A minibinder against a Pasteurellaceae PRD domain-containing protein

The target, a PRD domain-containing protein from Pasteurellaceae (possibly one domain of it), had this sequence: MQRFEILYQAKMIDKPVLHLISQLRQQLLQSGIDCKMSQVEMLLTHLAMALMRIRQNNIETVGLDAQSMQEIQSSEVYPQLLAYHHNMLALIQAEFPDLVIPESENSYLIANWYSLSLIRADCFKPIVLS

The starting design, a minibinder of 75 residues, had this sequence: SERKRELAREIEERLRRVRFKGGFQQDSGFLLKHFLENASEEQLEKLLEALERAKNFFEVSEAVARAISEFEESQ

Computed backbone of the complex, before any changes:
């Protein structure tokens, strides 16, 4: 929380983004993910900064490379990872109804979930198809 | 100090070689710059060692996240 107050006071993020970060933090806690972990704090930081870039029309035009995306998409936890990602997109839609997230930025947001899954695999389990 | 500046340059060089394009550096840029300018020699050495062991950009991302969080806790 202190990091995001500093970013807000430095005008790196605004109040709607701060509110969204708070909501996502609560959802992660409810899912059993400790929000004091360095990787969770960095995931939230990446999200906050990406939202500011997108809203300021200053997006990353080149997305994640194909090899890295293939590693993510072939992971056994990819379906569960996407579930977290889609829940996050729903929060973003609620806070910013007209915001369109470019695929280049979307690929980096997905990569942030993958990075977290490498540390908290217990929270990212393969979907069992039967 | 001269040692700290050398360590910071080496960290920046390694991040340049293995980074996510754009997103990684832009998102952490303010925090990383603050870390590189204010962290102790030991904290800089620890990050550099972690970067030397990192095998892909996901491990690089983890190393940076841990270094920044540990620095924040030490303040």
């Amino acid at each position: 929380m202190q990091r995001f107050e500093i970013l807000y006071q430095a005008k790196m993020i605004d109040k709607p983004v701060l509110h969204l970060i708070s909501q996502l933090r609560q959802q992660l806690l409810q899912s059993g993910i400790d929000c004091k972990m360095s990787q969770v704090e960095m995931l939230l930081t990446h999200l906050a900064m990406a939202l500011m870039r997108i809203r300021q029309n200053n997006i990353e035009t080149v997305g994640l490379d194909a090899q890295s995306m293939q590693e993510i998409q072939s992971s056994e936890v990819y379906p569960q990872l996407l579930a977290y990602h889609h829940n996050m997109l729903a929060l973003i839609q609620a806070e910013f109804p007209d915001l369109v997230i470019p695929e280049s930025e979307n690929s980096y947001l997905i990569a942030n979930w993958y990075s977290l899954s490498l540390i908290r695999a217990d929270c990212f389990k393969p979907i069992v198809l039967s | 100090s001269e040692r700290k500046r050398e360590l910071a340059r080496e960290i920046e060089e390694r991040l340049r070689r293995v980074r996510f394009k754009g997103g990684f550096q832009q998102d952490s840029g303010f925090l990383l710059k603050h870390f590189l300018e204010n962290a102790s020699e030991e904290q800089l050495e620890k990050l550099l060692e972690a970067l030397e062991r990192a095998k892909n950009f996901f491990e690089v991302s983890e190393a940076v996240a841990r270094a920044i969080s540990e620095f924040e806790e030490s303040q």

The site was largely helical and was met mainly by the binder's second and fourth helices. The second helix lay against the target's Arg3, Leu7, Met12, His46, Met49, Arg53 and Glu60. The fourth ran from the target's Arg3, Ser38 and Met42 to a mostly nonpolar patch that included Leu64, Ile72, Tyr114, Leu118 and Ile119. All structures and binding effects described here were computed rather than measured, and they may be mistaken. Each variant was compared with the working design, meaning the best obtained up to that point.

1. With F58L, binding to the target was predicted to be poorer. On the binder's fourth helix, Phe58 had rested against the target's Ser68, Glu71, Ile72, Tyr114 and Leu118, whereas leucine reached only Tyr114. In this design, the smaller side chain apparently could not span the patch covered by the ring. Phenylalanine was retained.

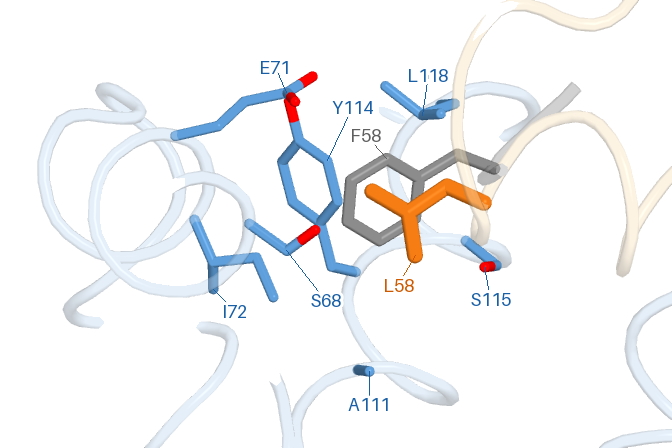
The F58L change beside the target's Ser68, Glu71, Ile72, Tyr114 and Leu118, with the old side chain in gray, the new one in orange and target residues in blue. Here and below, any dashes link polar atoms that lie close in one sampled model; the discussion ignores those that don't recur across predictions.

2. Grafting L31Y onto the working design greatly loosened its predicted grip. Leu31, on the binder's second helix, had lain against the target's Arg3, whose side chain offers a nonpolar stem beneath its charged tip. The tyrosine variant could not be placed reliably on the target, so its contacts were unknown. A bulky, rigid ring may not have fitted, and leucine stayed.

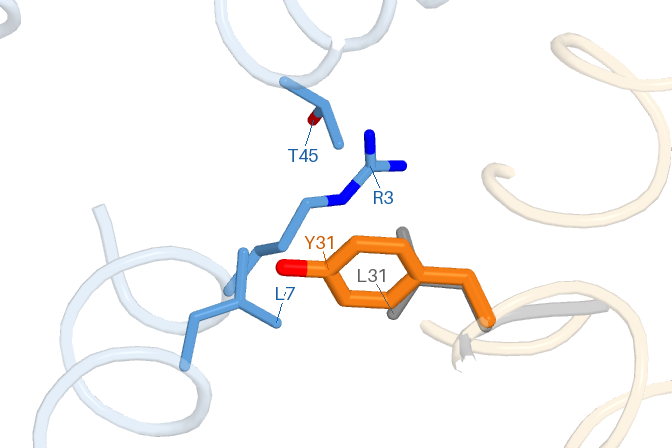
The L31Y variant laid onto the earlier design's pose, near the target's Arg3, Leu7 and Thr45.

3. Following K21E, predicted binding was essentially unaltered. Lys21, in a binder loop, had made a backbone hydrogen bond to the target's Tyr108, which the glutamate only grazed. Neither that bond nor the positive charge appeared essential. The change was not adopted.

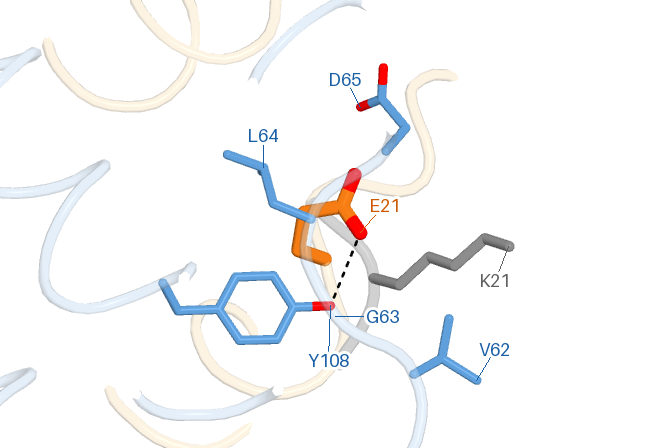
The K21E change near the target's Leu64, Asp65 and Tyr108.

4. Engineered into the working design, R66Y preserved predicted binding at about the same level. Arginine and tyrosine alike just brushed the target's Ser38 from the fourth helix, although the binder's neighboring Ala65 now settled against that serine. One marginal contact had replaced another, and the working design stood.

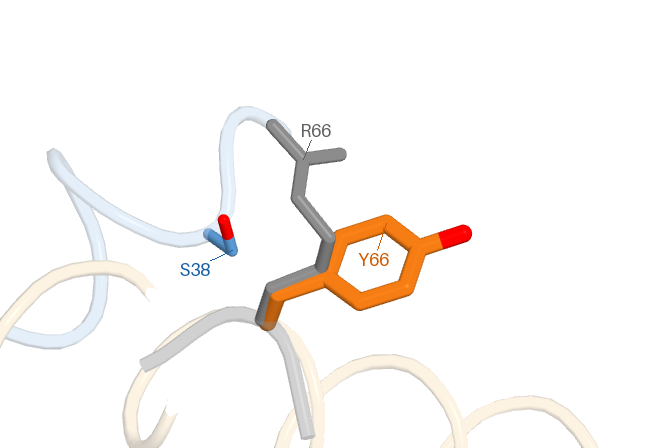
The R66Y change beside the target's Ser38.

5. Together, K21E, D27S and F57P rendered the binder neither more nor less potent in the prediction. On the second helix, Asp27 had formed a hydrogen bond with the target's His46 and a salt bridge with Arg53. Serine hydrogen-bonded to both and still lay against His46 and Met49. Meanwhile, the binder's loop again lost its bond to the target's Tyr108, proline at 57 gave up the contact with Leu64, and the binder's Phe58 parted from the target's Glu71. Gains and losses may have cancelled, and none of the changes was kept at this stage.

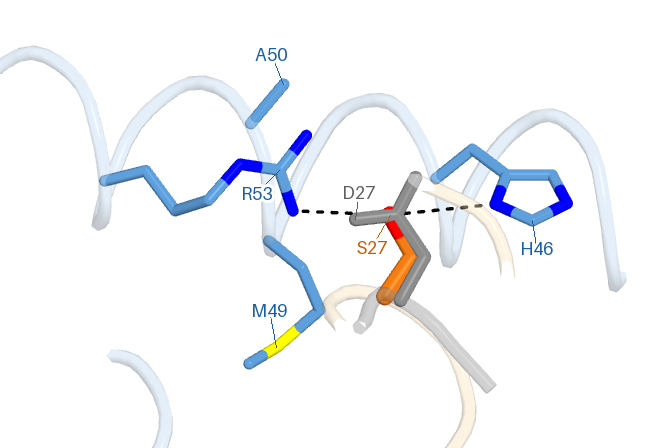
The D27S change among the target's His46, Met49, Ala50 and Arg53.

6. The effect of I68M on binding was a probable wash. Methionine, like isoleucine, lay against the target's Met42 from the fourth helix. The binder's Phe58, Ala65 and Glu72 gained contact with the target's Ser115, Ser38 and Arg3, respectively, but its Phe57 left Leu64 and its Ser69 lost a hydrogen bond to Arg3. Either nonpolar side chain seemed adequate, and isoleucine remained.

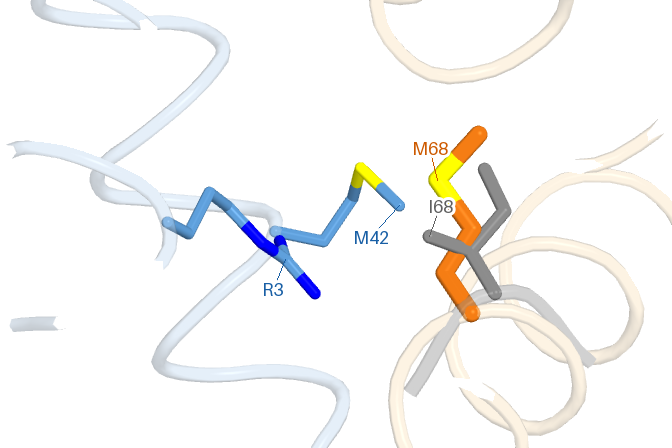
The I68M change near the target's Arg3 and Met42.

7. When L31A was made, binding was predicted to be far poorer. Alanine removed most of the side chain that had met the target's Arg3, and no dependable binding pose emerged. Since both a larger and a smaller residue had fared badly, leucine probably supplied a close fit, either at the interface or in supporting the binder's own helix. It was kept.

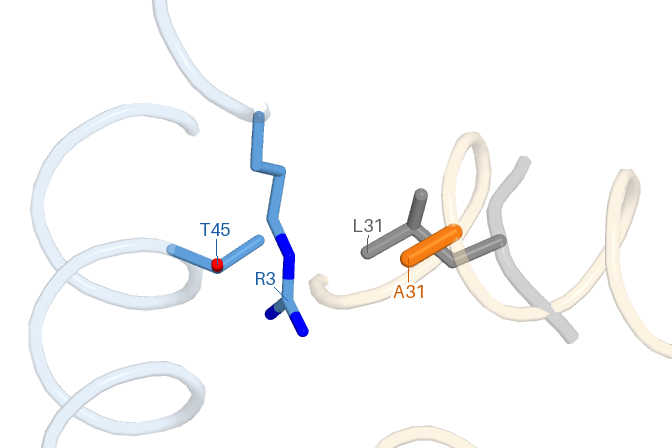
The L31A change near the target's Arg3 and Thr45.

8. Introducing F24M left the modelled grip about unchanged. Phe24, on the second helix, had only skimmed the target's His46, while the more flexible methionine nestled against both His46 and Tyr108. The target's Met42 exchanged the binder's Ile68 for Ser28 as a partner. The added contact brought no clear benefit, and the change was set aside.

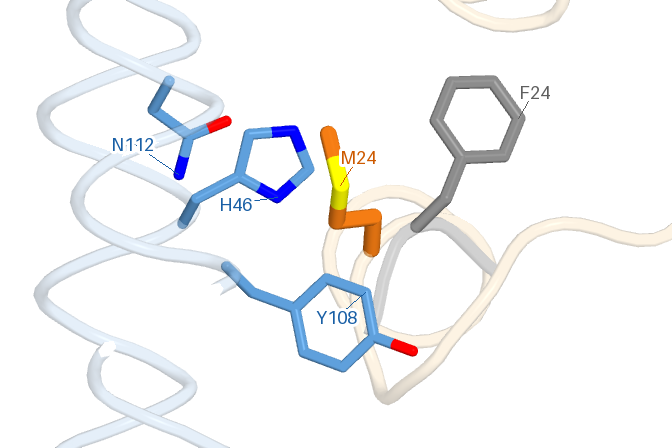
The F24M change near the target's His46, Tyr108 and Asn112.

9. Following E62N, predicted binding was enhanced. Both residues lay against the target's Ile119 from the fourth helix, and the one new contact was between the binder's Phe24 and the target's Ala111. The contacts did not clearly explain the gain, though a neutral amide may be easier than a carboxylate to shield from water beside a nonpolar residue. This variant became the working design.

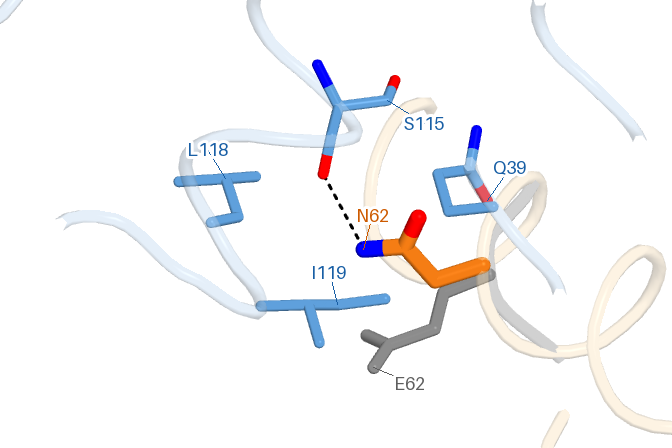
The E62N change near the target's Gln39, Ser115, Leu118 and Ile119.

10. Engineered into the new working design, D27S tightened predicted binding. Serine again replaced the salt bridge to the target's Arg53 with a hydrogen bond and kept the bond to His46, though this time it lost touch with Met49. The binder's Gln26 came to rest on Arg53, while its Phe24 drew away from the target's Ala111 and Asn112. A small hydroxyl may have satisfied both polar partners at a lower cost in shed water, a benefit perhaps masked by the accompanying changes in variant 5. Ser27 was carried forward.

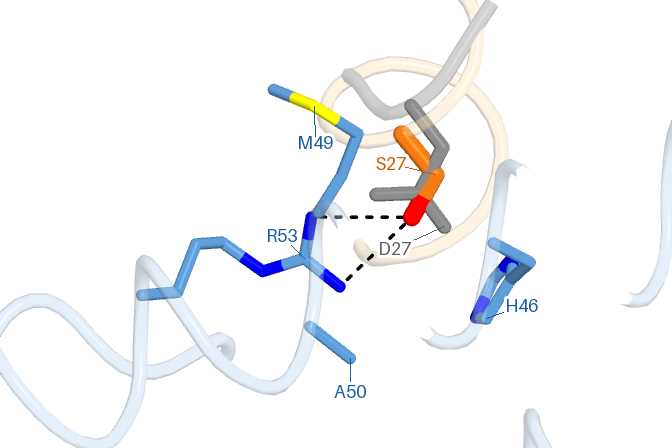
The D27S change beside the target's His46, Met49, Ala50 and Arg53.

11. L31D rendered the binder much less potent in the prediction. Leu31 by now touched the target's Leu7 as well as Arg3, and with aspartate the complex had no trustworthy pose. Although a carboxylate might in principle pair with arginine, the position appeared to need nonpolar bulk of the right size, which tyrosine, alanine and aspartate had all failed to provide. Leucine was retained.

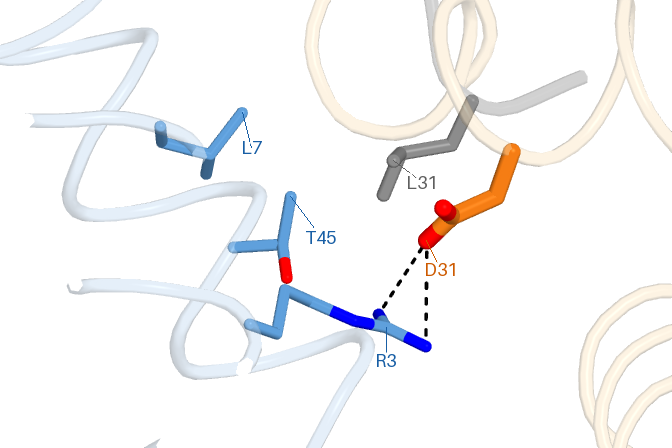
The L31D change near the target's Arg3, Leu7 and Thr45.

12. The joint effect of S61N and R66E on binding was a probable improvement. On the fourth helix, Ser61 had hydrogen-bonded to the target's Gln39, whereas asparagine, whose amide can both donate and accept, bonded to Asn112 and Ser115. Glu66 formed a hydrogen bond to the target's Ser38, which arginine had scarcely reached, and the binder's Phe57 gained contact with the target's Tyr108. The new polar pairings plausibly helped, but the credit could not be divided. Both changes were kept.

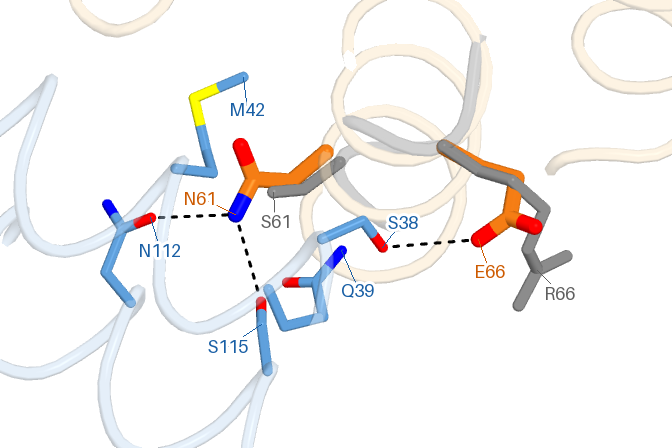
The S61N and R66E changes near the target's Ser38, Gln39, Asn112 and Ser115.

13. When F57I was made, binding was predicted to be better. Phe57, on the fourth helix, had covered the target's Leu64, Tyr108 and Ala111, while isoleucine merely grazed Ser68. The binder's Phe24 took over all three of the vacated contacts, suggesting that the two rings had competed for one surface. The gain came despite lost contacts from the binder's Phe30, Leu31 and Phe58 to the target's Ala10, Leu7 and Leu118, respectively. Ile57 entered the working design.

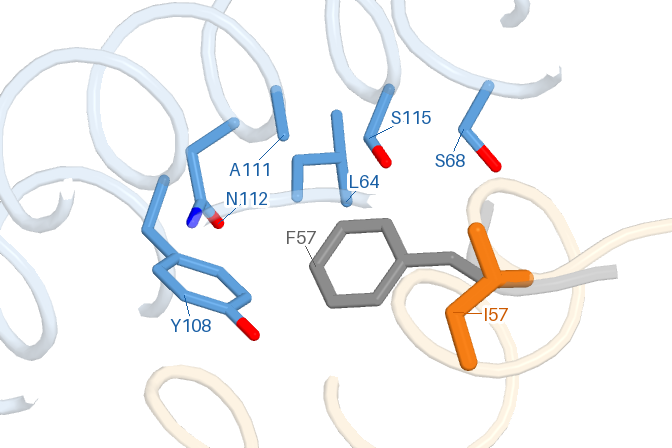
The F57I change near the target's Leu64, Ser68, Tyr108 and Ala111.

14. Grafting V18L, Q26R and I68L onto the working design improved its predicted grip. On the second helix, Arg26 kept glutamine's contact and backbone hydrogen bond with the target's Arg53. It added a salt bridge to Glu60 and hydrogen bonds to the backbone of Asn58 and Ile59 in the same target loop, at the price of bringing its positive charge close to Arg53. Binder position 18, in the first helix, had no lasting target contact with either residue, and position 68 stayed at the fringe of the target's Arg3 and Met42. The binder's Val64 gained contact with Met42. Arginine made the most visible difference, but it was not tested alone, and all three changes were carried forward.

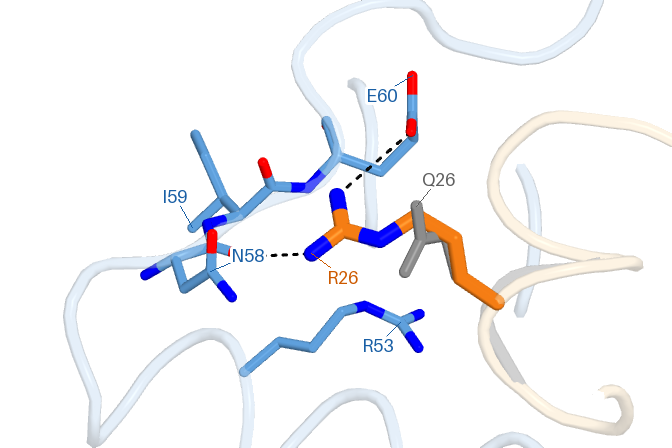
The Q26R change beside the target's Arg53, Asn58, Ile59 and Glu60.

15. Following H34Y, predicted binding was much as before. Neither ring at this position on the second helix made a persistent contact with the target, which probably explained the indifference. Histidine stayed.

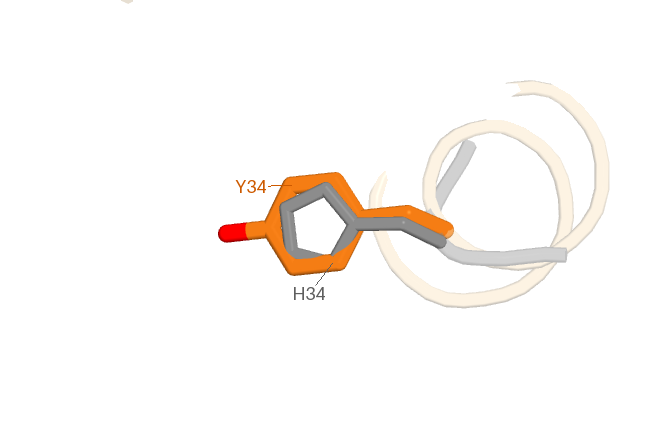
The H34Y change, with no target residue near enough to be drawn.

16. Introduced into the working design, R26K roughly preserved predicted binding. Lysine lost the hydrogen bonds involving the target's Arg53, Asn58 and Ile59, but also avoided the close approach of like charges. It still lay along Arg53 and Glu60 and kept the salt bridge to Glu60. A long, positively charged side chain thus seemed sufficient. Arginine was retained.

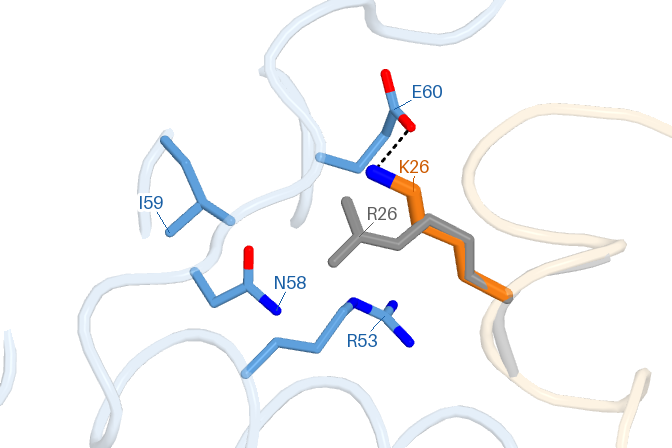
The R26K change beside the target's Arg53, Asn58, Ile59 and Glu60.

17. Together, F58L, N62E and E66R rendered the binder about equally potent in the prediction. Phe58 had by now spread across the target's Leu64, Ser68, Glu71, Ile72, Ala111, Tyr114 and Ser115, yet leucine again met only Tyr114. Asn62 had come to touch the target's Gln39 and hydrogen-bond to the backbone of Ser115, while glutamate kept only the contact with Ile119. Arg66 gave up the hydrogen bond to the target's Ser38, and the binder's Asn61 and Phe24 lost their links to Ser115 and Ala111, respectively. These losses did not explain the even outcome, which suggested that the earlier preferences at these positions depended on the surrounding design. None of the changes was adopted.

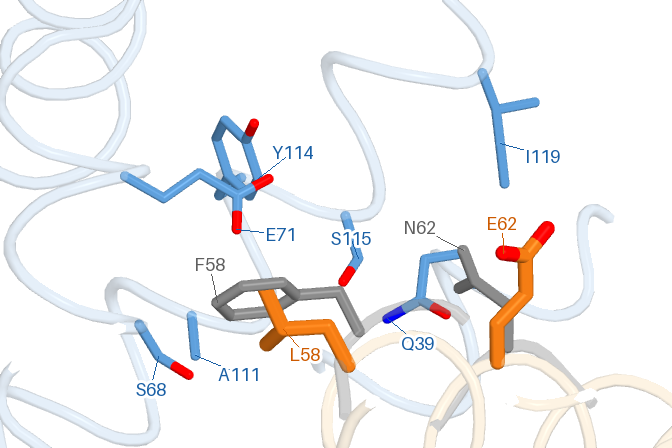
The F58L and N62E changes near the target's Gln39, Ser68, Glu71, Tyr114, Ser115 and Ile119.

The best design overall was variant 14, which carried V18L, Q26R, D27S, F57I, S61N, E62N, R66E and I68L. It was predicted to bind far better than the starting design, with a confidently modelled interface. Its sequence was: SERKRELAREIEERLRRLRFKGGFQRSSGFLLKHFLENASEEQLEKLLEALERAKNIFEVNNAVAEALSEFEESQ

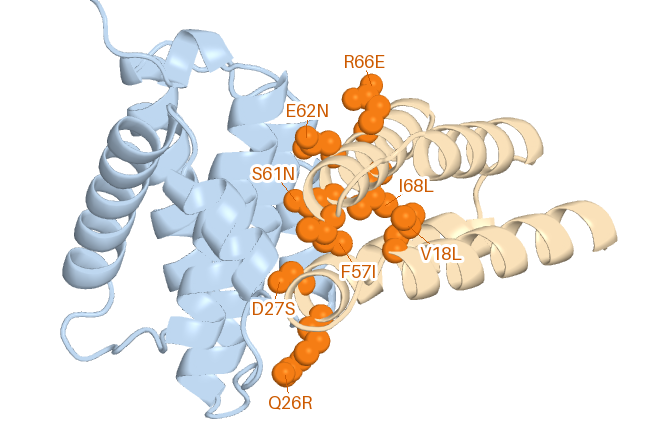
The whole final complex, with the target in pale blue, the binder in pale orange and the side chains that differ from the start as orange spheres.

Against this target, the predictions favored nonpolar anchors bordered by well-placed polar groups. The clearest preference was for leucine at binder position 31, against the target's Arg3 and Leu7, with the binder's Phe30 alongside on Leu7 and Met12. Phenylalanine at 58 covered the target's patch around Ile72 and Tyr114, although leucine was tolerated in one later combination. Isoleucine was preferred to phenylalanine at 57, apparently leaving the target's Leu64, Tyr108 and Ala111 to the binder's Phe24.

Among polar positions, the predictions favored serine at 27, facing the target's His46 and Arg53, and accepted either arginine or lysine at 26, facing Glu60. They also leaned toward asparagines at 61 and 62 near the target's Ser115 and glutamate at 66 near Ser38, though 61 and 66 were supported only as a pair, and reverting 62 and 66 alongside F58L made little difference. The substitutions tried at binder positions 21, 34 and 68 showed no clear effect of their own. Above all, the predictions argued against a bulky aromatic, very small or acidic residue at binder position 31.